# Side-chain replacements in a nanobody against an actinomycete acyl carrier protein

The surface covered by the binder centres on a helix near the C-terminal end of the target, an acyl carrier protein from Actinomycetes. It extends onto the flanking loops, a nearby acidic loop and the N-terminal region. The binder is a 112-residue nanobody (VHH). All structures and binding outcomes described here come from computed models of the complex, not from measurement.

Target sequence: MTTEGIIEILTDMGVATDDIDDSSSMRETLGLDSTEMVELRLEIKEKYGVVLDFAAQPDFTVGELAALVSSGHTVRAE

Starting binder sequence: EVQLVESGGGLVQAGGSLRLSCVASGITLENEVLAWYRQPPGNERDWVATIYDEITYYADSVKGRFTVSRDNAKNTLYLQMNSLEPEDTATYYCWDLIAGIWGQGTLVTVSS

Backbone model:
């Protein structure tokens, strides 16, 4: 699993992806609103089986998402 | 009881190097998704680097200067920091994204 898969999801959601790098965060850098964050969670779960937990970690970088997807693990609340 | 304990921080002059360690107990790091974060004085925590298996990701500000690695035999996560700048001054934390566990932090001060 690579950052390419994350970028594909973002592109399919209509996010501009021209300047994305590993440090780009979903909320802070890319500006996803609450609705888009929910959509991202659903797309990642659907495509990769990985469930993001925004209560534990409210924002993720492209690099973190790529690592989580590569691991196949579900992020747990503390 | 699961713990992550950082060490290796200290005072270093600009251009210097430090190696941070994060030793885990109560959990095996081998298959975890691990990250380093840092919190500059008076600021929020910023992502630094993430590692899963042999795959690594870095913040732009540290690429080429910092290297994250893991030694499974020692159950330890490392951050090798080279070419340090005053902007790197922060408390550095290790974070296990899967277990949801933070370490206590280790302070790095880079003087000009």
């Amino acid at each position: 699993m690579t950052t390419e898969g994350i970028i594909e999801i973002l592109t399919d959601m209509g996010v501009a992806t021209d300047d994305i790098d590993d440090s780009s965060s979903m909320r802070e850098t890319l500006g996803l609103d609450s609705t888009e964050m929910v959509e991202l969670r659903l797309e990642i779960k659907e495509k990769y089986g990985v469930v993001l937990d925004f209560a534990a970690q409210p924002d993720f970088t492209v690099g973190e998402l790529a690592a989580l997807v590569s691991s196949g693990h579900t992020v747990r609340a503390e | 009881e699961v713990q992550l304990v950082e060490s290796g921080g200290g005072l270093v002059q600009a251009g210097g190097s430090l190696r941070l360690s994060c030793v885990a107990s109560g959990i095996t790091l081998e298959n975890e998704v691990l990250a380093w974060y840092r919190q500059p004085p008076g600021n929020e925590r910023d992502w630094v680097a993430t590692i899963y298996d042999e795959i690594t990701y870095y913040a732009d500000s540290v690429k080429g200067r910092f290297t994250v690695s893991r030694d499974n035999a020692k159950n330890t996560l490392y951050l090798q920091m080279n070419s340090l700048e005053p902007e790197d001054t922060a408390t550095y934390y290790c974070w296990d994204l899967i277990a949801g566990i933070w370490g206590q932090g280790t302070l790095v001060t880079v003087s000009s």

Numbering is sequential along each chain and follows no antibody scheme. In the starting model, binder Val33 in CDR1 rests on target Ala67 and Leu68, with CDR2 and CDR3 on either side. Framework Tyr37 hydrogen-bonds to target Gln57 and Glu64, and framework Trp47 lies against target Asp22, Ser23, Thr61 and Glu64.

Every replacement is in the binder. Each variant is built on and compared with the parent sequence, meaning the best design up to that point.

## 1. Y52Q and I98A

Binder Tyr52 in CDR2 lies against target Ser70 and Ser71. Binder Ile98 in CDR3 contacts target His73 and forms a backbone-to-backbone hydrogen bond with target Arg76. The bottom line on replacing both is much poorer predicted binding, and the parent sequence stays. No reliable pose emerges. Losing an aromatic ring and shortening an aliphatic side chain could each weaken packing, and their effects cannot be separated.

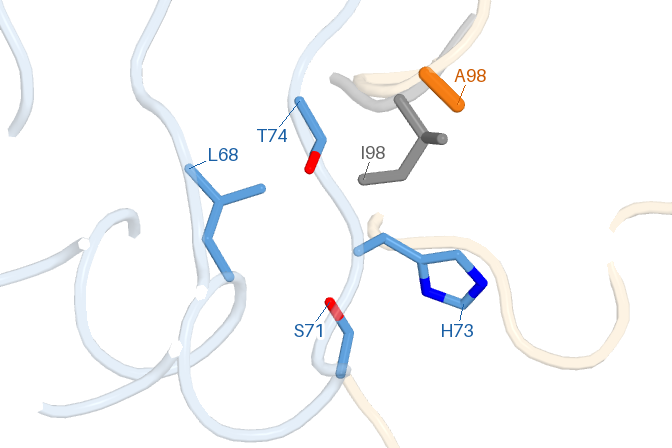
I98A superimposed on the parent pose near target Leu68, Ser71 and His73, with the old side chain gray, the new one orange and target residues blue. Throughout, dashed lines are the polar contacts of just the one model drawn; a bond that most other predictions lack is treated as absent in the text.

## 2. T50V

Binder Thr50 in CDR2 sits against target Glu64. Incorporating T50V is predicted to boost affinity, and this variant becomes the parent sequence. Val50 contacts target Gly63 and Ala67 as well as Glu64. Elsewhere, binder Leu97 gains contact with target Phe60, and the backbone bond to target Arg76 is lost. Valine keeps the shape of threonine but has a methyl in place of the hydroxyl, which probably suits the nonpolar patch offered by glycine and alanine.

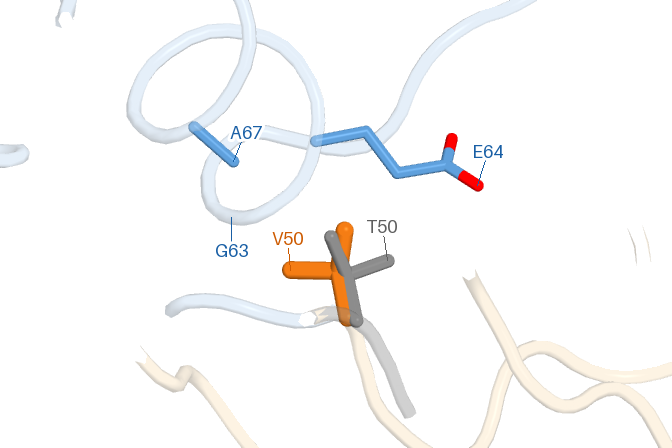
T50V beside target Gly63, Glu64 and Ala67.

## 3. I55D and I98L

Binder Ile55 in CDR2 only grazes target Ser70, while binder Ile98 rests on target His73. In modelled binding, the result is a large loss relative to the parent sequence, which is retained. The complex has no dependable pose, so contacts cannot show whether the new charge, the shifted branch point or their combination is responsible.

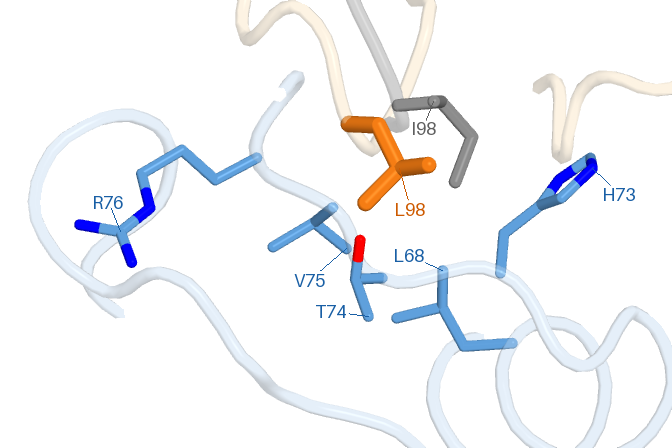
I98L overlaid on the parent pose near target His73, Val75 and Arg76.

## 4. I55D, Y57L and G100N

Binder Ile55 is marginally in contact with target Ser70, and binder Tyr57 in CDR2 spans target Thr3, Asp22, Gly63 and Ala66. Binder Gly100 in CDR3 brushes target Ala56. The net prediction is improved binding, and all three replacements enter the parent sequence.

Asp55 and Leu57 both meet target Met1, Leu57 keeps the contact with target Gly63, and Asn100 lightly touches target Gln57. Binder Trp95 gains target Phe60 but loses its contact with Ala56 and its hydrogen bond to Gln57, while binder Trp47 leaves target Gly63. Leucine is a plausible partner for the nonpolar methionine side chain, although no single replacement can be credited. I55D is evidently tolerated in this setting.

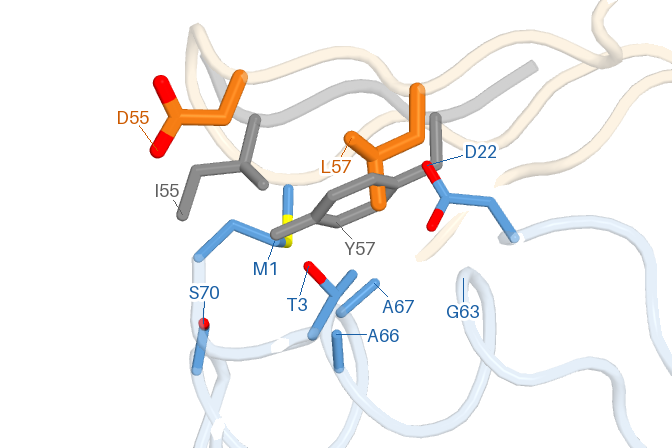
Y57L and I55D with target Met1, Thr3, Asp22, Gly63 and Ser70.

## 5. V50H

Binder Val50 fits against target Gly63, Glu64 and Ala67. Incorporating V50H is expected to reduce affinity sharply, so valine stays. The model yields no trustworthy pose. The imidazole ring is probably too large and polar for a position so close to the target helix.

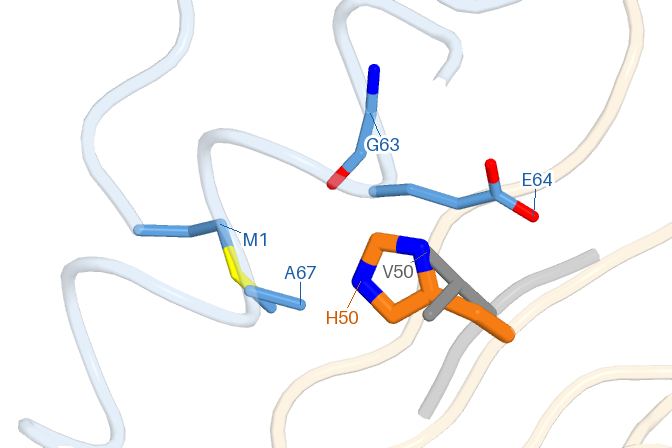
V50H placed on the parent pose beside target Gly63, Glu64 and Ala67.

## 6. T28S, T56I and I98L

Binder Thr28 in CDR1 has no consistent contact, and binder Thr56 in CDR2 skims target Met1. Binder Ile98 now only grazes target Leu68, Ser71 and His73. Computed binding falls far below that of the parent sequence, and the variant is set aside. Its pose is uncertain, and the sparse original contacts do not explain the loss.

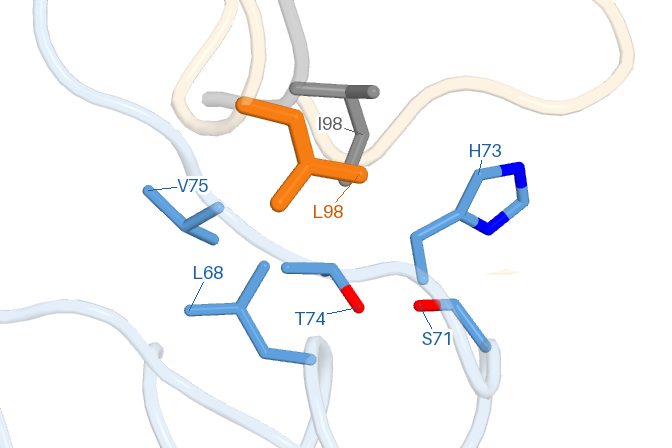
I98L superimposed on the parent pose near target Leu68, Ser71, His73 and Val75.

## 7. Y52L

Binder Tyr52 covers target Ser70 and Ser71 at the end of the helix. The bottom line on Y52L is much poorer predicted binding, and tyrosine is kept. No convincing pose is found. This isolated replacement suggests that hydrophobicity alone is insufficient and that the site favors the broad ring or its hydroxyl. The earlier loss with Y52Q is consistent with that reading.

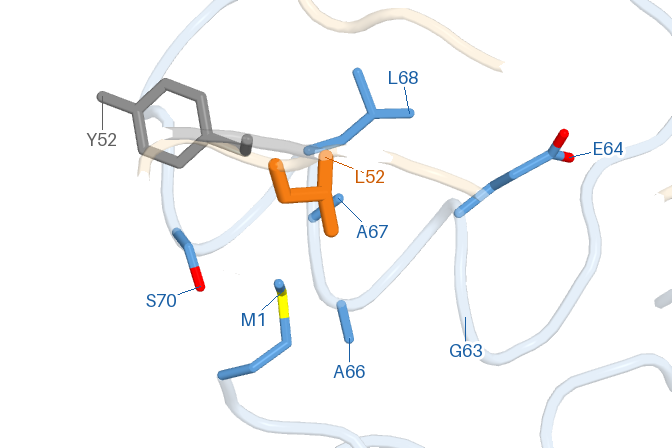
Y52L overlaid on the parent pose near target Ala67, Leu68 and Ser70.

## 8. V50T, I98L and A99I

Binder Val50 contacts target Gly63, Glu64 and Ala67, and binder Ile98 lies loosely by target Leu68, Ser71 and His73. Binder Ala99 in CDR3 has no steady partner. Incorporating all three is predicted to reduce affinity greatly, and the parent sequence stands. The pose is unresolved. V50T is a reasonable suspect because it undoes an earlier gain, but it is not isolated here.

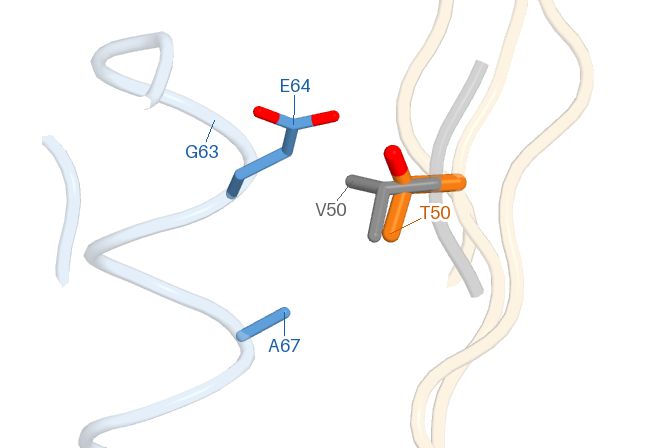
V50T placed on the parent pose beside target Gly63, Glu64 and Ala67.

## 9. N31E, A35S and A99I

Binder Asn31 in CDR1 and Ala99 make no persistent contacts, while binder Ala35 in CDR1 just reaches target Glu64. In modelled binding, the result is approximate parity with the parent sequence, and none of the replacements is adopted. Ser35 hydrogen-bonds to target Glu64, Glu31 brushes target His73, and Ile99 still lacks a partner. The new bond may only repay the cost of removing water from the two polar groups.

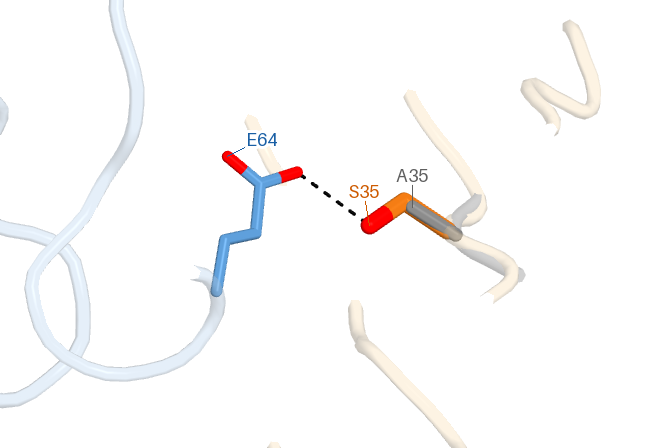
A35S beside target Glu64.

## 10. A35R and D55M

Binder Ala35 lies at the edge of contact with target Glu64, and binder Asp55 rests against target Met1. The net prediction is far poorer binding, leaving the parent sequence unchanged. The binder has no reliable placement. Arginine could in principle pair with the glutamate, but it may not fit where alanine and serine do. Loss of the aspartate may also contribute.

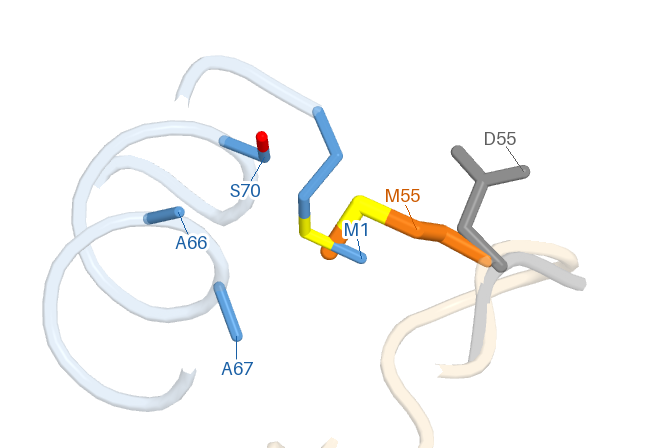
D55M superimposed on the parent pose near target Met1, Ala67 and Ser70.

## 11. V50T, L57Y and A99I

Binder Val50 meets target Gly63, Glu64 and Ala67, binder Leu57 meets target Met1 and Gly63, and binder Ala99 has no regular contact. Incorporating these replacements is expected to reduce affinity markedly, so they are discarded. No dependable pose results. Positions 50 and 57 both revert to their starting residues, possibly disturbing the nonpolar packing they share around target Gly63.

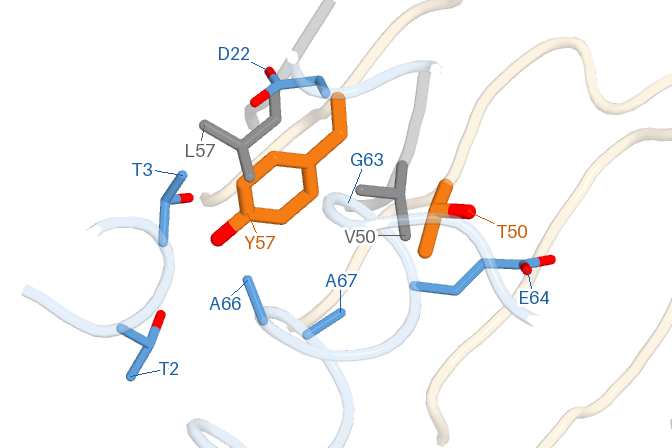
L57Y and V50T with target Thr3, Asp22, Gly63, Glu64 and Ala67.

## 12. V50T and N100P

Binder Val50 sits on target Gly63, Glu64 and Ala67, and binder Asn100 has slight contact with target Gln57. Computed binding shows a large loss relative to the parent sequence, which remains in place. The pose is again uncertain. Every variant restoring Thr50 has fared badly, although here proline may also strain the CDR3 backbone.

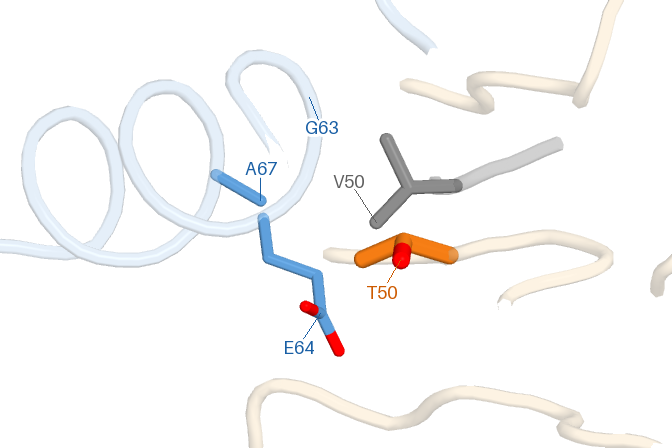
V50T beside target Gly63, Glu64 and Ala67.

## 13. W95R, L97F and I98Q

In CDR3, binder Trp95 lies against target Gln57 and Phe60, and binder Leu97 against target Phe60, Glu64 and Leu68. Binder Ile98 skims target Leu68, Ser71 and His73. The bottom line is much poorer predicted binding, and nothing is carried forward. No credible pose is obtained. Two nonpolar side chains become charged or polar and a third grows, any of which could disrupt this largely hydrophobic cluster.

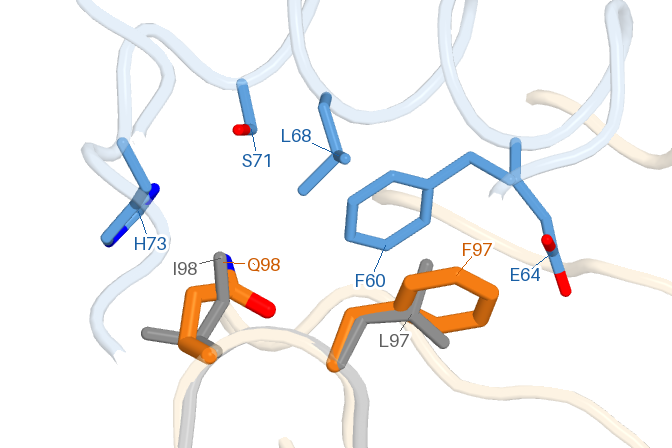
L97F and I98Q overlaid on the parent pose near target Phe60, Glu64, Leu68 and His73.

## 14. L57E

Binder Leu57 contacts target Met1 and Gly63. Incorporating L57E is predicted to reduce affinity severely, and leucine is retained. The model does not settle on a pose. Glutamate likely gives up nonpolar packing while bringing a negative charge near target Asp22, which tyrosine at this position once touched.

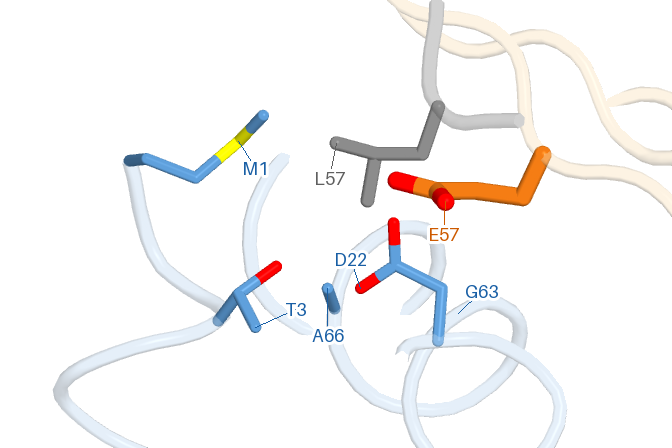
L57E with target Met1, Thr3, Asp22 and Gly63.

## 15. L97F

Binder Leu97 nestles among target Phe60, Glu64 and Leu68. In modelled binding, the result is a large loss, so the parent sequence is kept. There is no reliable pose. Since both side chains are hydrophobic, the likely problem is shape, with the rigid ring fitting poorly where leucine is accommodated. This replacement alone could account for the loss in variant 13.

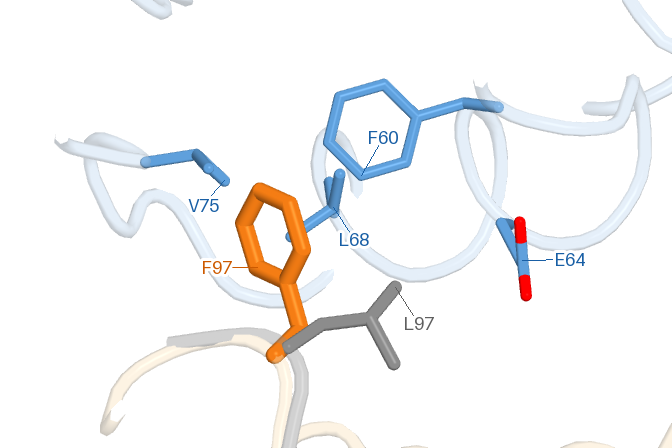
L97F placed on the parent pose beside target Phe60, Glu64 and Leu68.

## 16. I98L and A99I

Binder Ile98 makes only glancing contact with target Leu68, Ser71 and His73, and binder Ala99 has no steady partner. The net prediction is improved binding, and both replacements join the parent sequence. Leu98 lies against target His73 and Val75, whereas Ile99 stays without consistent contact.

Leucine branches farther from the backbone than isoleucine, which may help it reach this loop, although an indirect effect of Ile99 cannot be excluded. Variant 8 differs from this one only by V50T, which strengthens the case for valine at binder position 50.

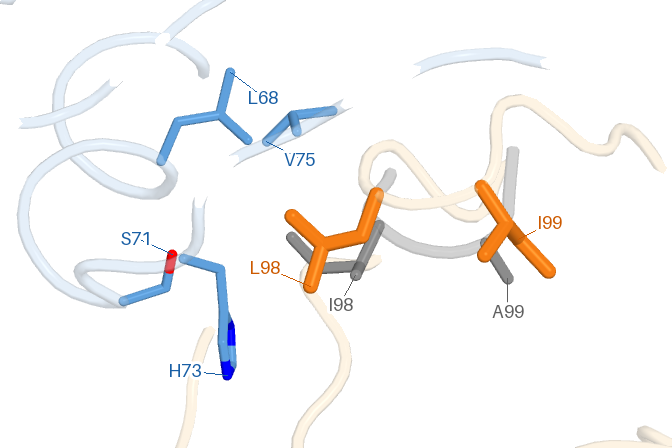
I98L and A99I with target Leu68, Ser71, His73 and Val75.

## 17. T56V and L97F

Binder Thr56 grazes target Met1, and binder Leu97 contacts target Phe60, Glu64 and Leu68. Incorporating this pair is expected to reduce affinity strongly, and neither is kept. The pose is undetermined. L97F was damaging by itself and probably remains so, which leaves the effect of T56V unknown.

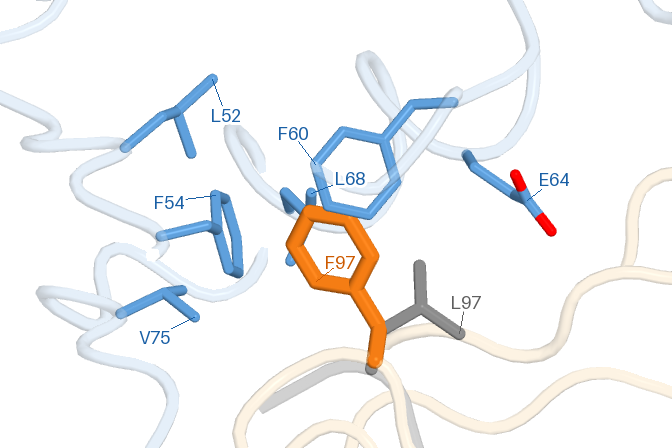
L97F superimposed on the parent pose near target Phe60, Glu64, Leu68 and Val75.

## 18. T28S

Binder Thr28 has no lasting contact with the target. Computed binding is about level with that of the parent sequence, which is retained. Ser28 also makes no steady contact, so removing a methyl group this far from the interface appears to matter little.

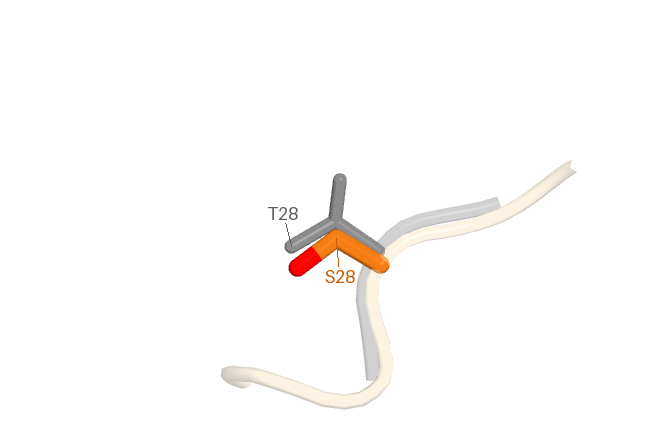
T28S, with no target residue close enough to be drawn.

## 19. T56I

Binder Thr56 lightly touches target Met1. The bottom line on T56I is much poorer predicted binding, and threonine stays. Ile56 makes the same marginal contact, so the contacts do not explain the loss. An effect on the shape of CDR2 is possible, and T56I may also underlie the result of variant 6.

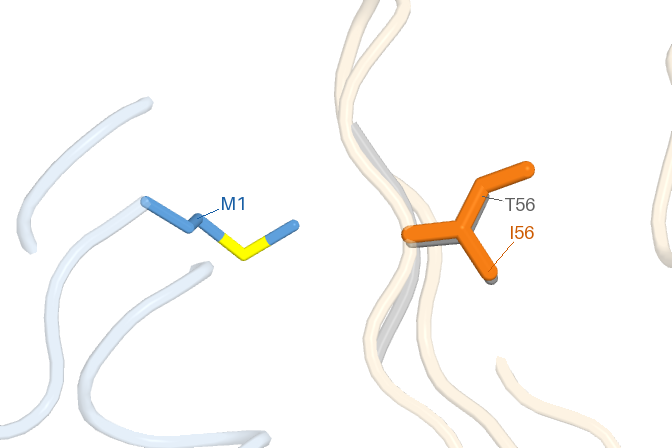
T56I beside target Met1.

## Final design and target preferences

The best design is variant 16, carrying T50V, I55D, Y57L, I98L, A99I and G100N. Its predicted binding is far better than that of the starting design, and its interface is modelled with confidence.

Final binder sequence: EVQLVESGGGLVQAGGSLRLSCVASGITLENEVLAWYRQPPGNERDWVAVIYDEDTLYADSVKGRFTVSRDNAKNTLYLQMNSLEPEDTATYYCWDLLINIWGQGTLVTVSS

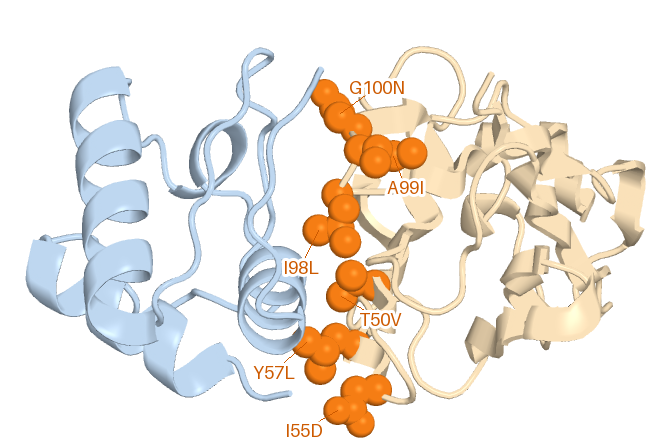
The whole final complex, with the target pale blue, the binder pale orange and side chains that differ from the start shown as orange spheres.

The predictions favor closely fitted nonpolar side chains along the target helix. Binder Val50 covers target Gly63, Glu64 and Ala67, Val33 covers target Ala67 and Leu68, and Leu97 fits among target Phe60, Glu64 and Leu68. Aromatic residues surround these contacts. Binder Tyr52 rests on target Ser70 and Ser71, and Trp95 on target Pro58, Phe60 and Glu64. Framework Trp47 keeps its starting contacts, and Tyr37 still hydrogen-bonds to target Glu64.

At the edges, the models favor binder Leu98 against target His73 and Val75, and binder Leu57 against target Met1 and Gly63. Binder Asp55 hydrogen-bonds to the backbone of target Met1. These three residues arrived in combinations, so their individual contributions are less certain. Binder Glu44 and Asp60 sit near like charges on target Glu28 and Asp21, respectively, and no variant tests them.

The predictions argue against histidine or threonine at binder position 50, leucine at 52, isoleucine at 56, glutamate at 57 and phenylalanine at 97. Added bulk or hydrophobicity is not enough on this surface: the models favor side chains that match the available space, with negative charge kept away from the target's acidic loop.